Target: the retrovirus-related Pol polyprotein from transposon TNT 1-94-like beta-barrel domain-containing protein, from rosids (possibly one domain of it): MLLMAYMDMNKADREDMWFLDSGSSNHMCGMKEYFSDSDESFKDSVNLANNSSMVVIGKGNVRLQVNGIVQIITRVFYVSELKNNLLSIGQLQEIGLTILFQSGKCKVFHPKRGLIMEMKMSSNRMFILLLSLSLEHLLV

Starting nanobody, numbered sequentially along the chain shown: DVQLVESGGGLVQPGGSLRLSCAASESDFSGYIWAWYRQGPGEQRELVAVISVSGSTSYADSVKGRFTISRDNAKNMVYLLMSNLRPEDTAVYYCNRIGEEPWGQGTQVTVSS

A model of the two together, with the target as the first chain:
Amino acid sequence: MLLMAYMDMNKADREDMWFLDSGSSNHMCGMKEYFSDSDESFKDSVNLANNSSMVVIGKGNVRLQVNGIVQIITRVFYVSELKNNLLSIGQLQEIGLTILFQSGKCKVFHPKRGLIMEMKMSSNRMFILLLSLSLEHLLV
Amino acid sequence: DVQLVESGGGLVQPGGSLRLSCAASESDFSGYIWAWYRQGPGEQRELVAVISVSGSTSYADSVKGRFTISRDNAKNMVYLLMSNLRPEDTAVYYCNRIGEEPWGQGTQVTVSS
Repeated sequence: MLLMAYMDMNKADREDMWFLDSGSSNHMCGMKEYFSDSDESFKDSVNLANNSSMVVIGKGNVRLQVNGIVQIITRVFYVSELKNNLLSIGQLQEIGLTILFQSGKCKVFHPKRGLIMEMKMSSNRMFILLLSLSLEHLLV
Repeated sequence: DVQLVESGGGLVQPGGSLRLSCAASESDFSGYIWAWYRQGPGEQRELVAVISVSGSTSYADSVKGRFTISRDNAKNMVYLLMSNLRPEDTAVYYCNRIGEEPWGQGTQVTVSS
């Protein structure tokens, strides 16, 4: 099941879009410039739809900046062929976050800090996450 | 530049089925999330179905259980199998990468008794 969350962003760039994907085992980013720290000796492959695959050519932290605030997503696979960045629901859950789809919204809860992120569902009840995350809640 | 060619539309009776096809001239096809949209007369274009890079899918509530999106990364094709069609499914159907331009010409689906 693909779960995509949408944030109301007037100037969202495609490179700033991240999609919550229950079918992805790892966070994946195709944009090398987002990585603040990466191990480029790491190699792997990831399975895609239709039994195809892509090569993982690095692993590291992704640095995003929104309104002057730096956000860091950890344990992200660098997949240069990927054109849409993916957040793994499994990895978010591994660090203790809860993802709730309720009342036309997608909510992310930290076990001690409570609600850390909220996004609105599209008019078709589909979600596209446009990232502006507080990574303090994701690095726990 | 991406070129998108939608096909497979037509005139069909209520309860009928159609299979839409989308040929994309995109060398990075497998790295994108693909979608079907539709636009009815006098309406805004709406997102109908989405298929992720991983193969995960999502559907608008109005078509869930009746429509199936699929992709073939080897052929750069996106499909929409539409079953149990209703008059309100009448629209021009477009494929695209999620959130992107440009659009193809679309394929007309008309469901009428």

Everything below, structures and outcomes alike, is a computed prediction of binding; nothing here was measured in an assay.

### Mutant 1: V53I, I98W

The affinity of the V53I, I98W variant, set against the parent (here the starting design), was predicted to come out behind. The parent stayed as it was.

V53 sits in CDR2, where it touched target L48 and L82 and paired backbone to backbone with target A49. I53 kept all of that and added target N84. In CDR3, I98 rested on target F19 and made a backbone H-bond to target R14. W98 kept both contacts and also reached target Y6 and M7. The one listed loss was elsewhere: the binder's S56 no longer touched target L2. These contacts don't really explain the drop, and the two mutations were never separated.

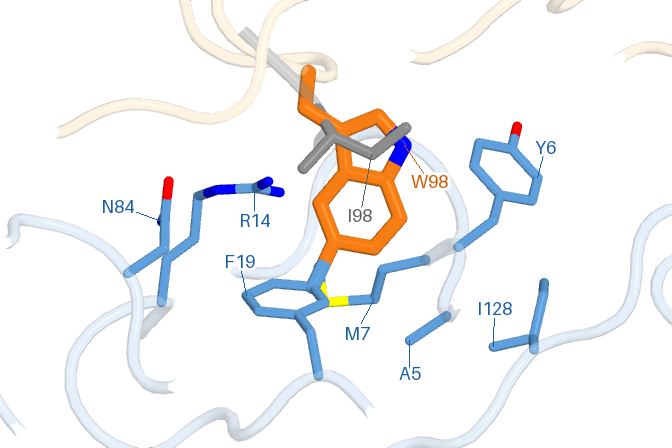
Close-up of I98W, old side chain in gray and new one in orange, with target residues including Y6, M7, R14 and F19 in blue. Throughout, dashed lines are the polar contacts of just the one model drawn; the discussion ignores those that don't recur across predictions.

### Mutant 2: G31S, S52W

The G31S, S52W variant's affinity for the target was estimated to be far lower than that of the parent, which was kept.

G31, in CDR1, paired through its backbone with target K83 and N84. S52, in CDR2, made an H-bond to target D21. The model gave no reliable pose for the mutant, so there are no new contacts to compare. Tryptophan is much bigger than serine, so crowding near D21 is a reasonable inference, but G31S could have contributed just as well.

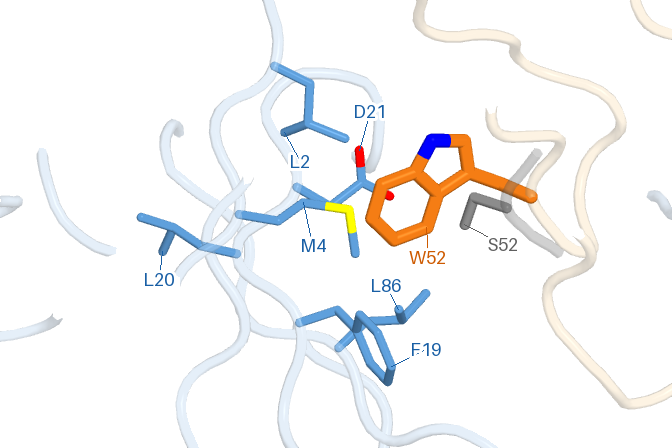
Close-up of S52W, with target residues including L2, M4, F19 and D21 drawn.

### Mutant 3: Y32Q, S54D

With Y32Q and S54D on board, the binder's engagement with the target was predicted to be severely impaired. The parent carried on unchanged.

Y32 in CDR1 lay against target K83. S54 in CDR2 made an H-bond to target D21 and touched target G23. No trustworthy pose came back for the mutant. One likely factor is charge: S54D puts an acid where the parent's serine met the acidic D21, and like charges repel. Y32Q also gave up an aromatic ring next to K83, and the pair can't be untangled.

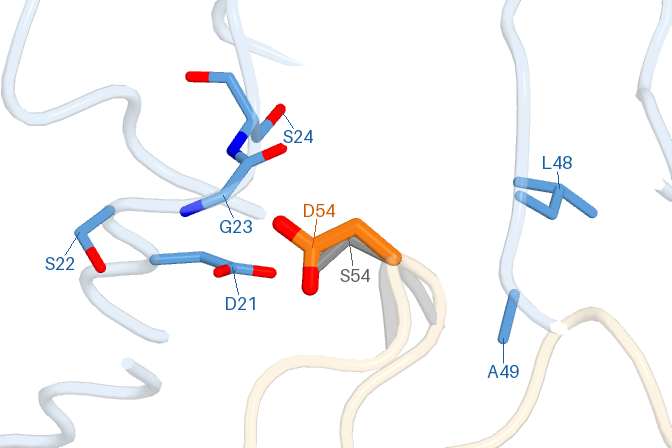
Close-up of S54D, the variant laid onto the earlier design's pose, with target residues including D21, G23 and L48 drawn.

### Mutant 4: S56D, I98D

Against the parent, S56D plus I98D was predicted to leave a much poorer binder, so the parent stayed.

S56 is another CDR2 serine with an H-bond to target D21, and it also touched target L2. I98 is the CDR3 residue resting on target F19, with its backbone bonded to target R14. The mutant's pose was again too uncertain to read. The same inference applies at position 56: an aspartate facing D21 brings two negative charges together. I98D swapped a greasy side chain for a charged one at the same time, so the blame can't be assigned to either.

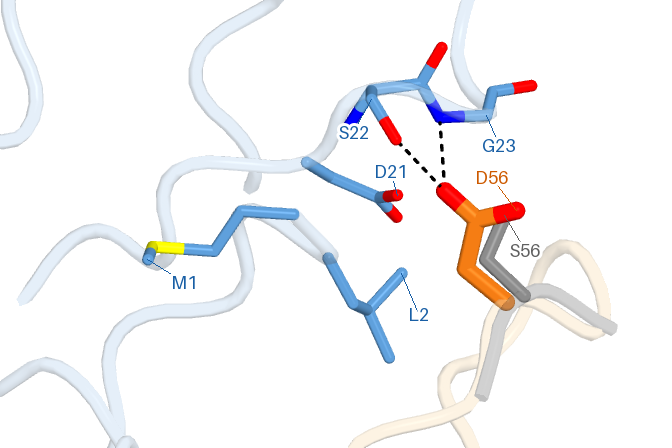
Close-up of S56D, with target residues M1, L2, D21, S22 and G23 drawn.

### Mutant 5: S30L, V50Y, S58Y

The affinity of the S30L, V50Y, S58Y variant, set against the parent, was predicted to come out about even. It was not carried forward.

S30 in CDR1 had only a light touch on target L48 and M54; L30 made firmer contact with L48. V50 in CDR2 had touched target M4. Y50 instead lay against target L2 and F19, and its side chain bonded to the backbone of target L2 and M4. S58, also in CDR2, went from grazing target L2 and M126 to touching target M121 as tyrosine.

There were costs elsewhere: the binder's G31 lost its backbone bond to target N84, and L47 lost its own to target N124. I33 traded target M4 for L2, while I98 picked up M4. The gains and losses may simply have offset each other.

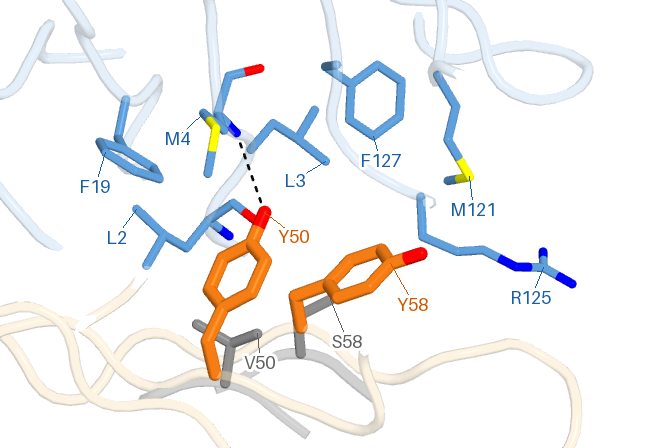
Close-up of V50Y and S58Y, with target residues including L2, M4, F19 and M121 drawn.

### Mutant 6: S30A, S56R

The S30A, S56R variant's affinity for the target was estimated to be lower than that of the parent, which stayed in place.

A30 made the same light contact with target L48 and M54 as S30 had. R56 still touched target L2 and gained G23, but the H-bond between position 56 and target D21 was gone. Losing that polar contact is the likeliest reason for the drop. Arginine's positive charge might look like a good match for an acid, yet no salt bridge to D21 appeared in the model.

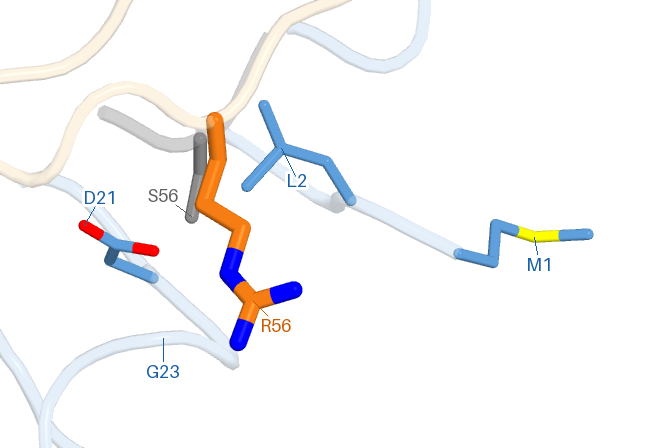
Close-up of S56R, with target residues M1, L2, D21 and G23 drawn.

### Mutant 7: G31N, S54P, Y59R

With G31N, S54P and Y59R together, the binder's engagement with the target was predicted to be badly impaired. The parent was retained.

G31 supplied the backbone pairing with target K83 and N84, and S54 supplied an H-bond to target D21 plus contact with G23. Y59, at the far end of CDR2, only grazed target M126. The model couldn't place this mutant with any confidence. Proline has no hydroxyl, so P54 could not replace serine's H-bond to D21. That is only part of a possible explanation, with three mutations made at once.

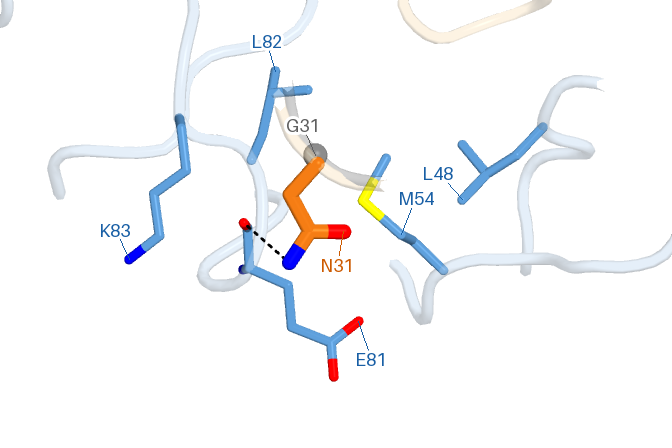
Close-up of G31N, with target residues L48, M54, E81, L82 and K83 drawn.

### Mutant 8: S30K, S56T

Against the parent, S30K plus S56T was predicted to leave a better binder, and this mutant became the new parent.

K30 did far more than S30's light touch. It lay against target L48 and M54, its side chain bonded to the backbone of target S53, and it formed a salt bridge with target E81. T56 kept the H-bond to target D21 and added one to the backbone of G23, though it lost the contact with L2. Elsewhere, the binder's E100 let go of target R14, salt bridge included. The new pairing of opposite charges at E81 plausibly helped, but the two mutations weren't tested apart.

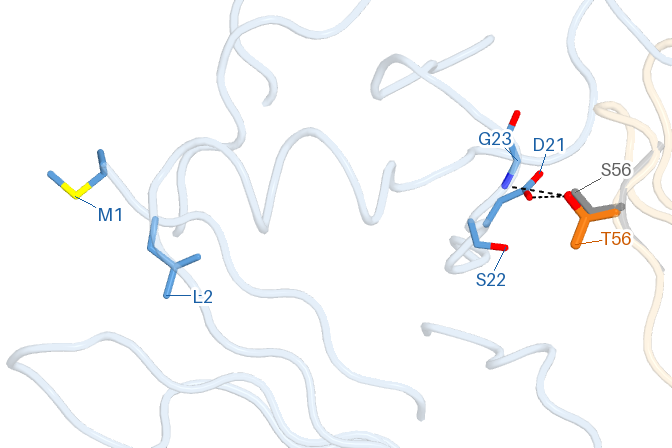
Close-up of S56T, with target residues M1, L2, D21, S22 and G23 drawn.

### Mutant 9: Y59V, E100R

The affinity of the Y59V, E100R variant, set against the parent, was predicted to come out about even. The parent, now carrying K30 and T56, was kept.

Y59 had only grazed target M126, and V59 made no steady contact. In CDR3, E100 had already lost its hold on target R14 in this parent, and R100 found nothing steady either. Changing side chains that do little at the interface would be expected to change little.

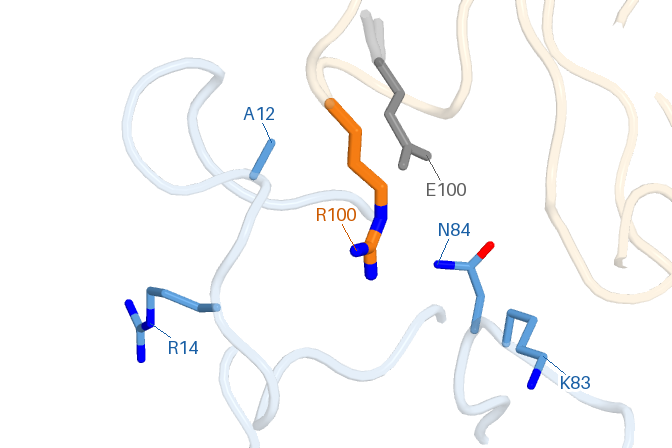
Close-up of E100R, with target residues A12, R14, K83 and N84 drawn.

### Mutant 10: V53P, G99F

The V53P, G99F variant's affinity for the target was estimated to be higher than that of the parent, and it took over as the new one.

P53 kept the backbone pairing with target A49 and the contact with L82, but gave up L48. The bigger change was in CDR3. G99 had no steady contact, whereas F99 lay against target R14, M17 and F19 and made a backbone H-bond to R14. A large aromatic side chain filling in beside F19 and M17 is the likely source of the gain, though V53P can't be ruled out as a contributor.

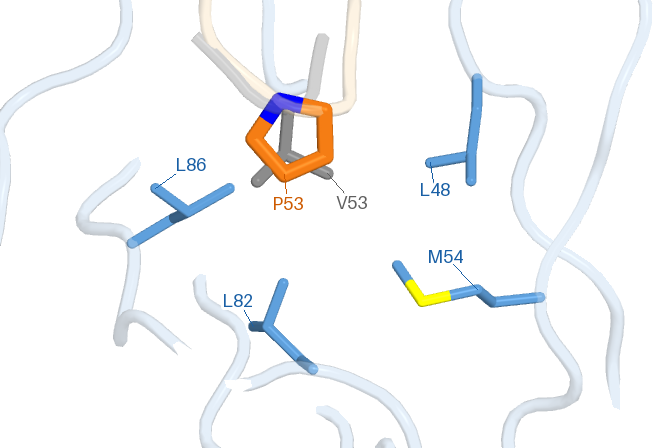
Close-up of V53P, with target residues L48, M54, L82 and L86 drawn.

### Mutant 11: V50G, S54F, G55A

With V50G, S54F and G55A in place, the binder's engagement with the target was predicted to be enhanced. This mutant became the parent.

All three are in CDR2. V50 had touched target M126, and G50 only brushed L2. A55 kept the same light touch on target A49 that G55 had. F54 gave up serine's H-bond to target D21 but spread across target G23, S24, M28, V46, N47, L48 and L86. That broad, largely nonpolar contact probably outweighed the lost H-bond, although the three mutations arrived together.

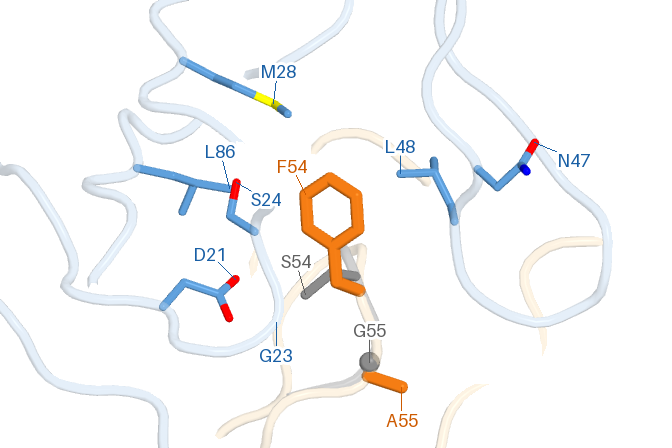
Close-up of S54F and G55A, with target residues including G23, M28, N47, L48 and L86 drawn.

### Mutant 12: D28E, I33N

Against the parent, D28E plus I33N was predicted to leave a poorer binder, so the parent stayed.

Both are in CDR1. E28 kept the contact and salt bridge that D28 made with target K83. I33 had touched target L2, F19 and N84, with a backbone H-bond to N84. N33 kept the N84 contacts but lost L2 and F19, and the binder's F99 also came off F19. Putting a polar side chain where a greasy one met L2 and F19 is the likely problem.

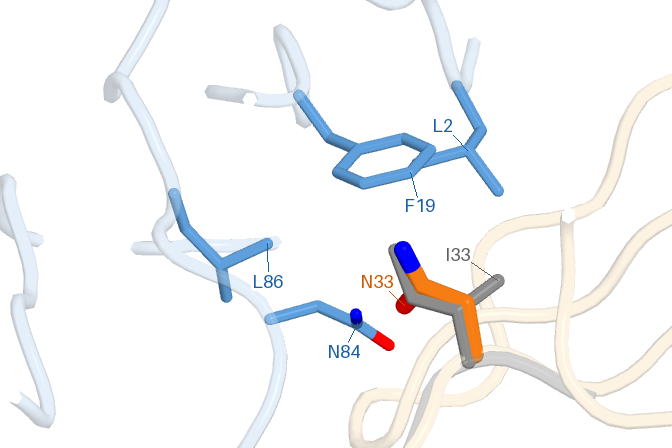
Close-up of I33N, with target residues L2, F19, N84 and L86 drawn.

### Mutant 13: P53D, F54G

The affinity of the P53D, F54G variant, set against the parent, was predicted to come out far behind. The parent was kept.

P53 held the backbone pairing with target A49, and F54 covered the seven-residue patch from the earlier mutant. No dependable pose was produced. Glycine has no side chain with which to cover that patch, which fits the large drop, but P53D may have added to it.

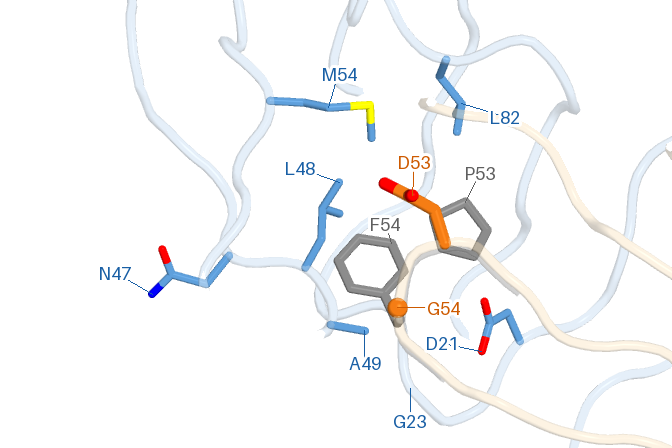
Close-up of F54G and P53D, the variant laid onto the earlier design's pose, with target residues including G23, N47, L48 and L82 drawn.

### Mutant 14: S52L, P53K, T56L

The S52L, P53K, T56L variant's affinity for the target was estimated to be far lower than that of the parent, which remained.

S52 and T56 both made H-bonds to target D21. T56 also bonded to the backbone of G23, and P53 paired with A49. The mutant had no pose worth interpreting. Leucine can't form side-chain H-bonds, so S52L and T56L together removed both partners of D21. P53K is a further unknown.

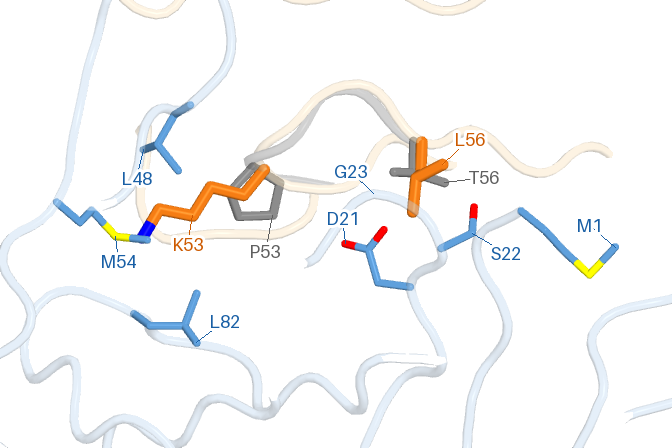
Close-up of T56L and P53K, the variant laid onto the earlier design's pose, with target residues including D21, G23, L48 and L82 drawn.

### Mutant 15: T57E, S58T

With T57E and S58T, the binder's engagement with the target was predicted to be preserved, about level with the parent. It was not carried forward.

T57 in CDR2 only grazed target M1 and L2, and E57 still grazed L2. T58 kept S58's side-chain H-bond to the backbone of target L2 and the contact with L2 itself, losing only M126. Threonine keeps serine's hydroxyl, which fits the small effect.

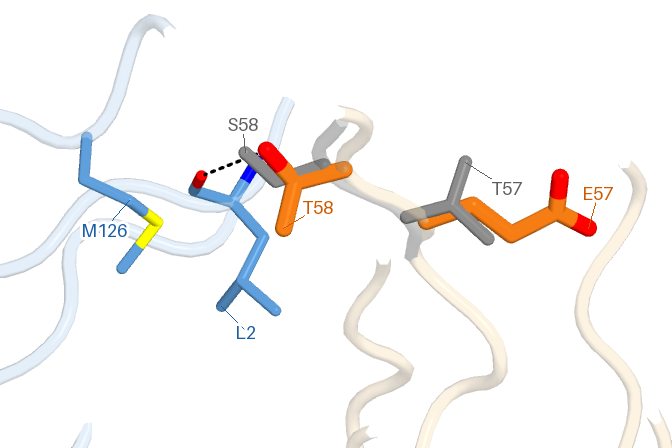
Close-up of S58T and T57E, with target residues L2 and M126 drawn.

### The best design and what this target wants

The overall best is the parent from mutant 11, which carries S30K, V50G, V53P, S54F, G55A, S56T and G99F. It was predicted to bind far better than the starting design, with a confidently modelled interface.

Final nanobody: DVQLVESGGGLVQPGGSLRLSCAASESDFKGYIWAWYRQGPGEQRELVAGISPFATTSYADSVKGRFTISRDNAKNMVYLLMSNLRPEDTAVYYCNRIFEEPWGQGTQVTVSS

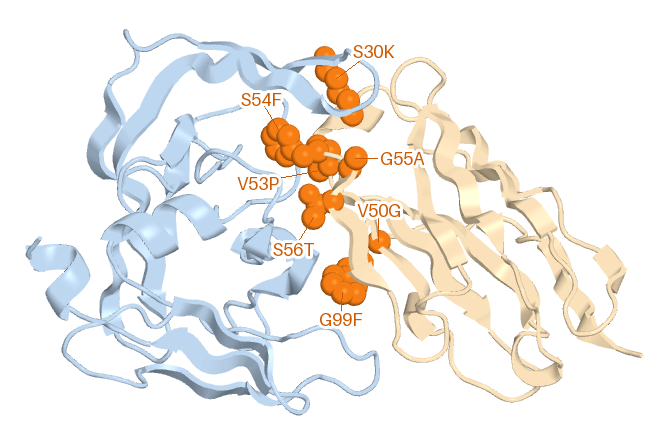
The whole final complex, target in pale blue and binder in pale orange, with the side chains that differ from the start shown as orange spheres.

The predictions favor small hydroxyl side chains at 52 and 56, facing target D21. Aspartate, arginine and leucine at 56 all came with losses, as did tryptophan and leucine at 52, always alongside other mutations. Position 54 seems to want a large aromatic: phenylalanine came with a gain, while aspartate, proline and glycine came with large drops.

In CDR3, a greasy residue at 98 and an aromatic at 99 suit the patch around target F19, M17 and R14. Bulk at 98 isn't automatically better, since I98W was in a losing pair. I33 looks best left hydrophobic, against L2 and F19.

At 30, lysine can reach target E81; leucine came out even in its combination, and alanine was in a losing one. An acid at 28 pairs with target K83, and glutamate kept that contact. G31 is safest left alone, as both replacements were in mutants that fell badly. At 53, proline was in a winning pair, while isoleucine, aspartate and lysine were all in losing sets.

Positions 57 to 59 look more tolerant, though Y59R was part of one large drop. The main things to avoid are added acids near D21 and polar side chains where the binder meets F19.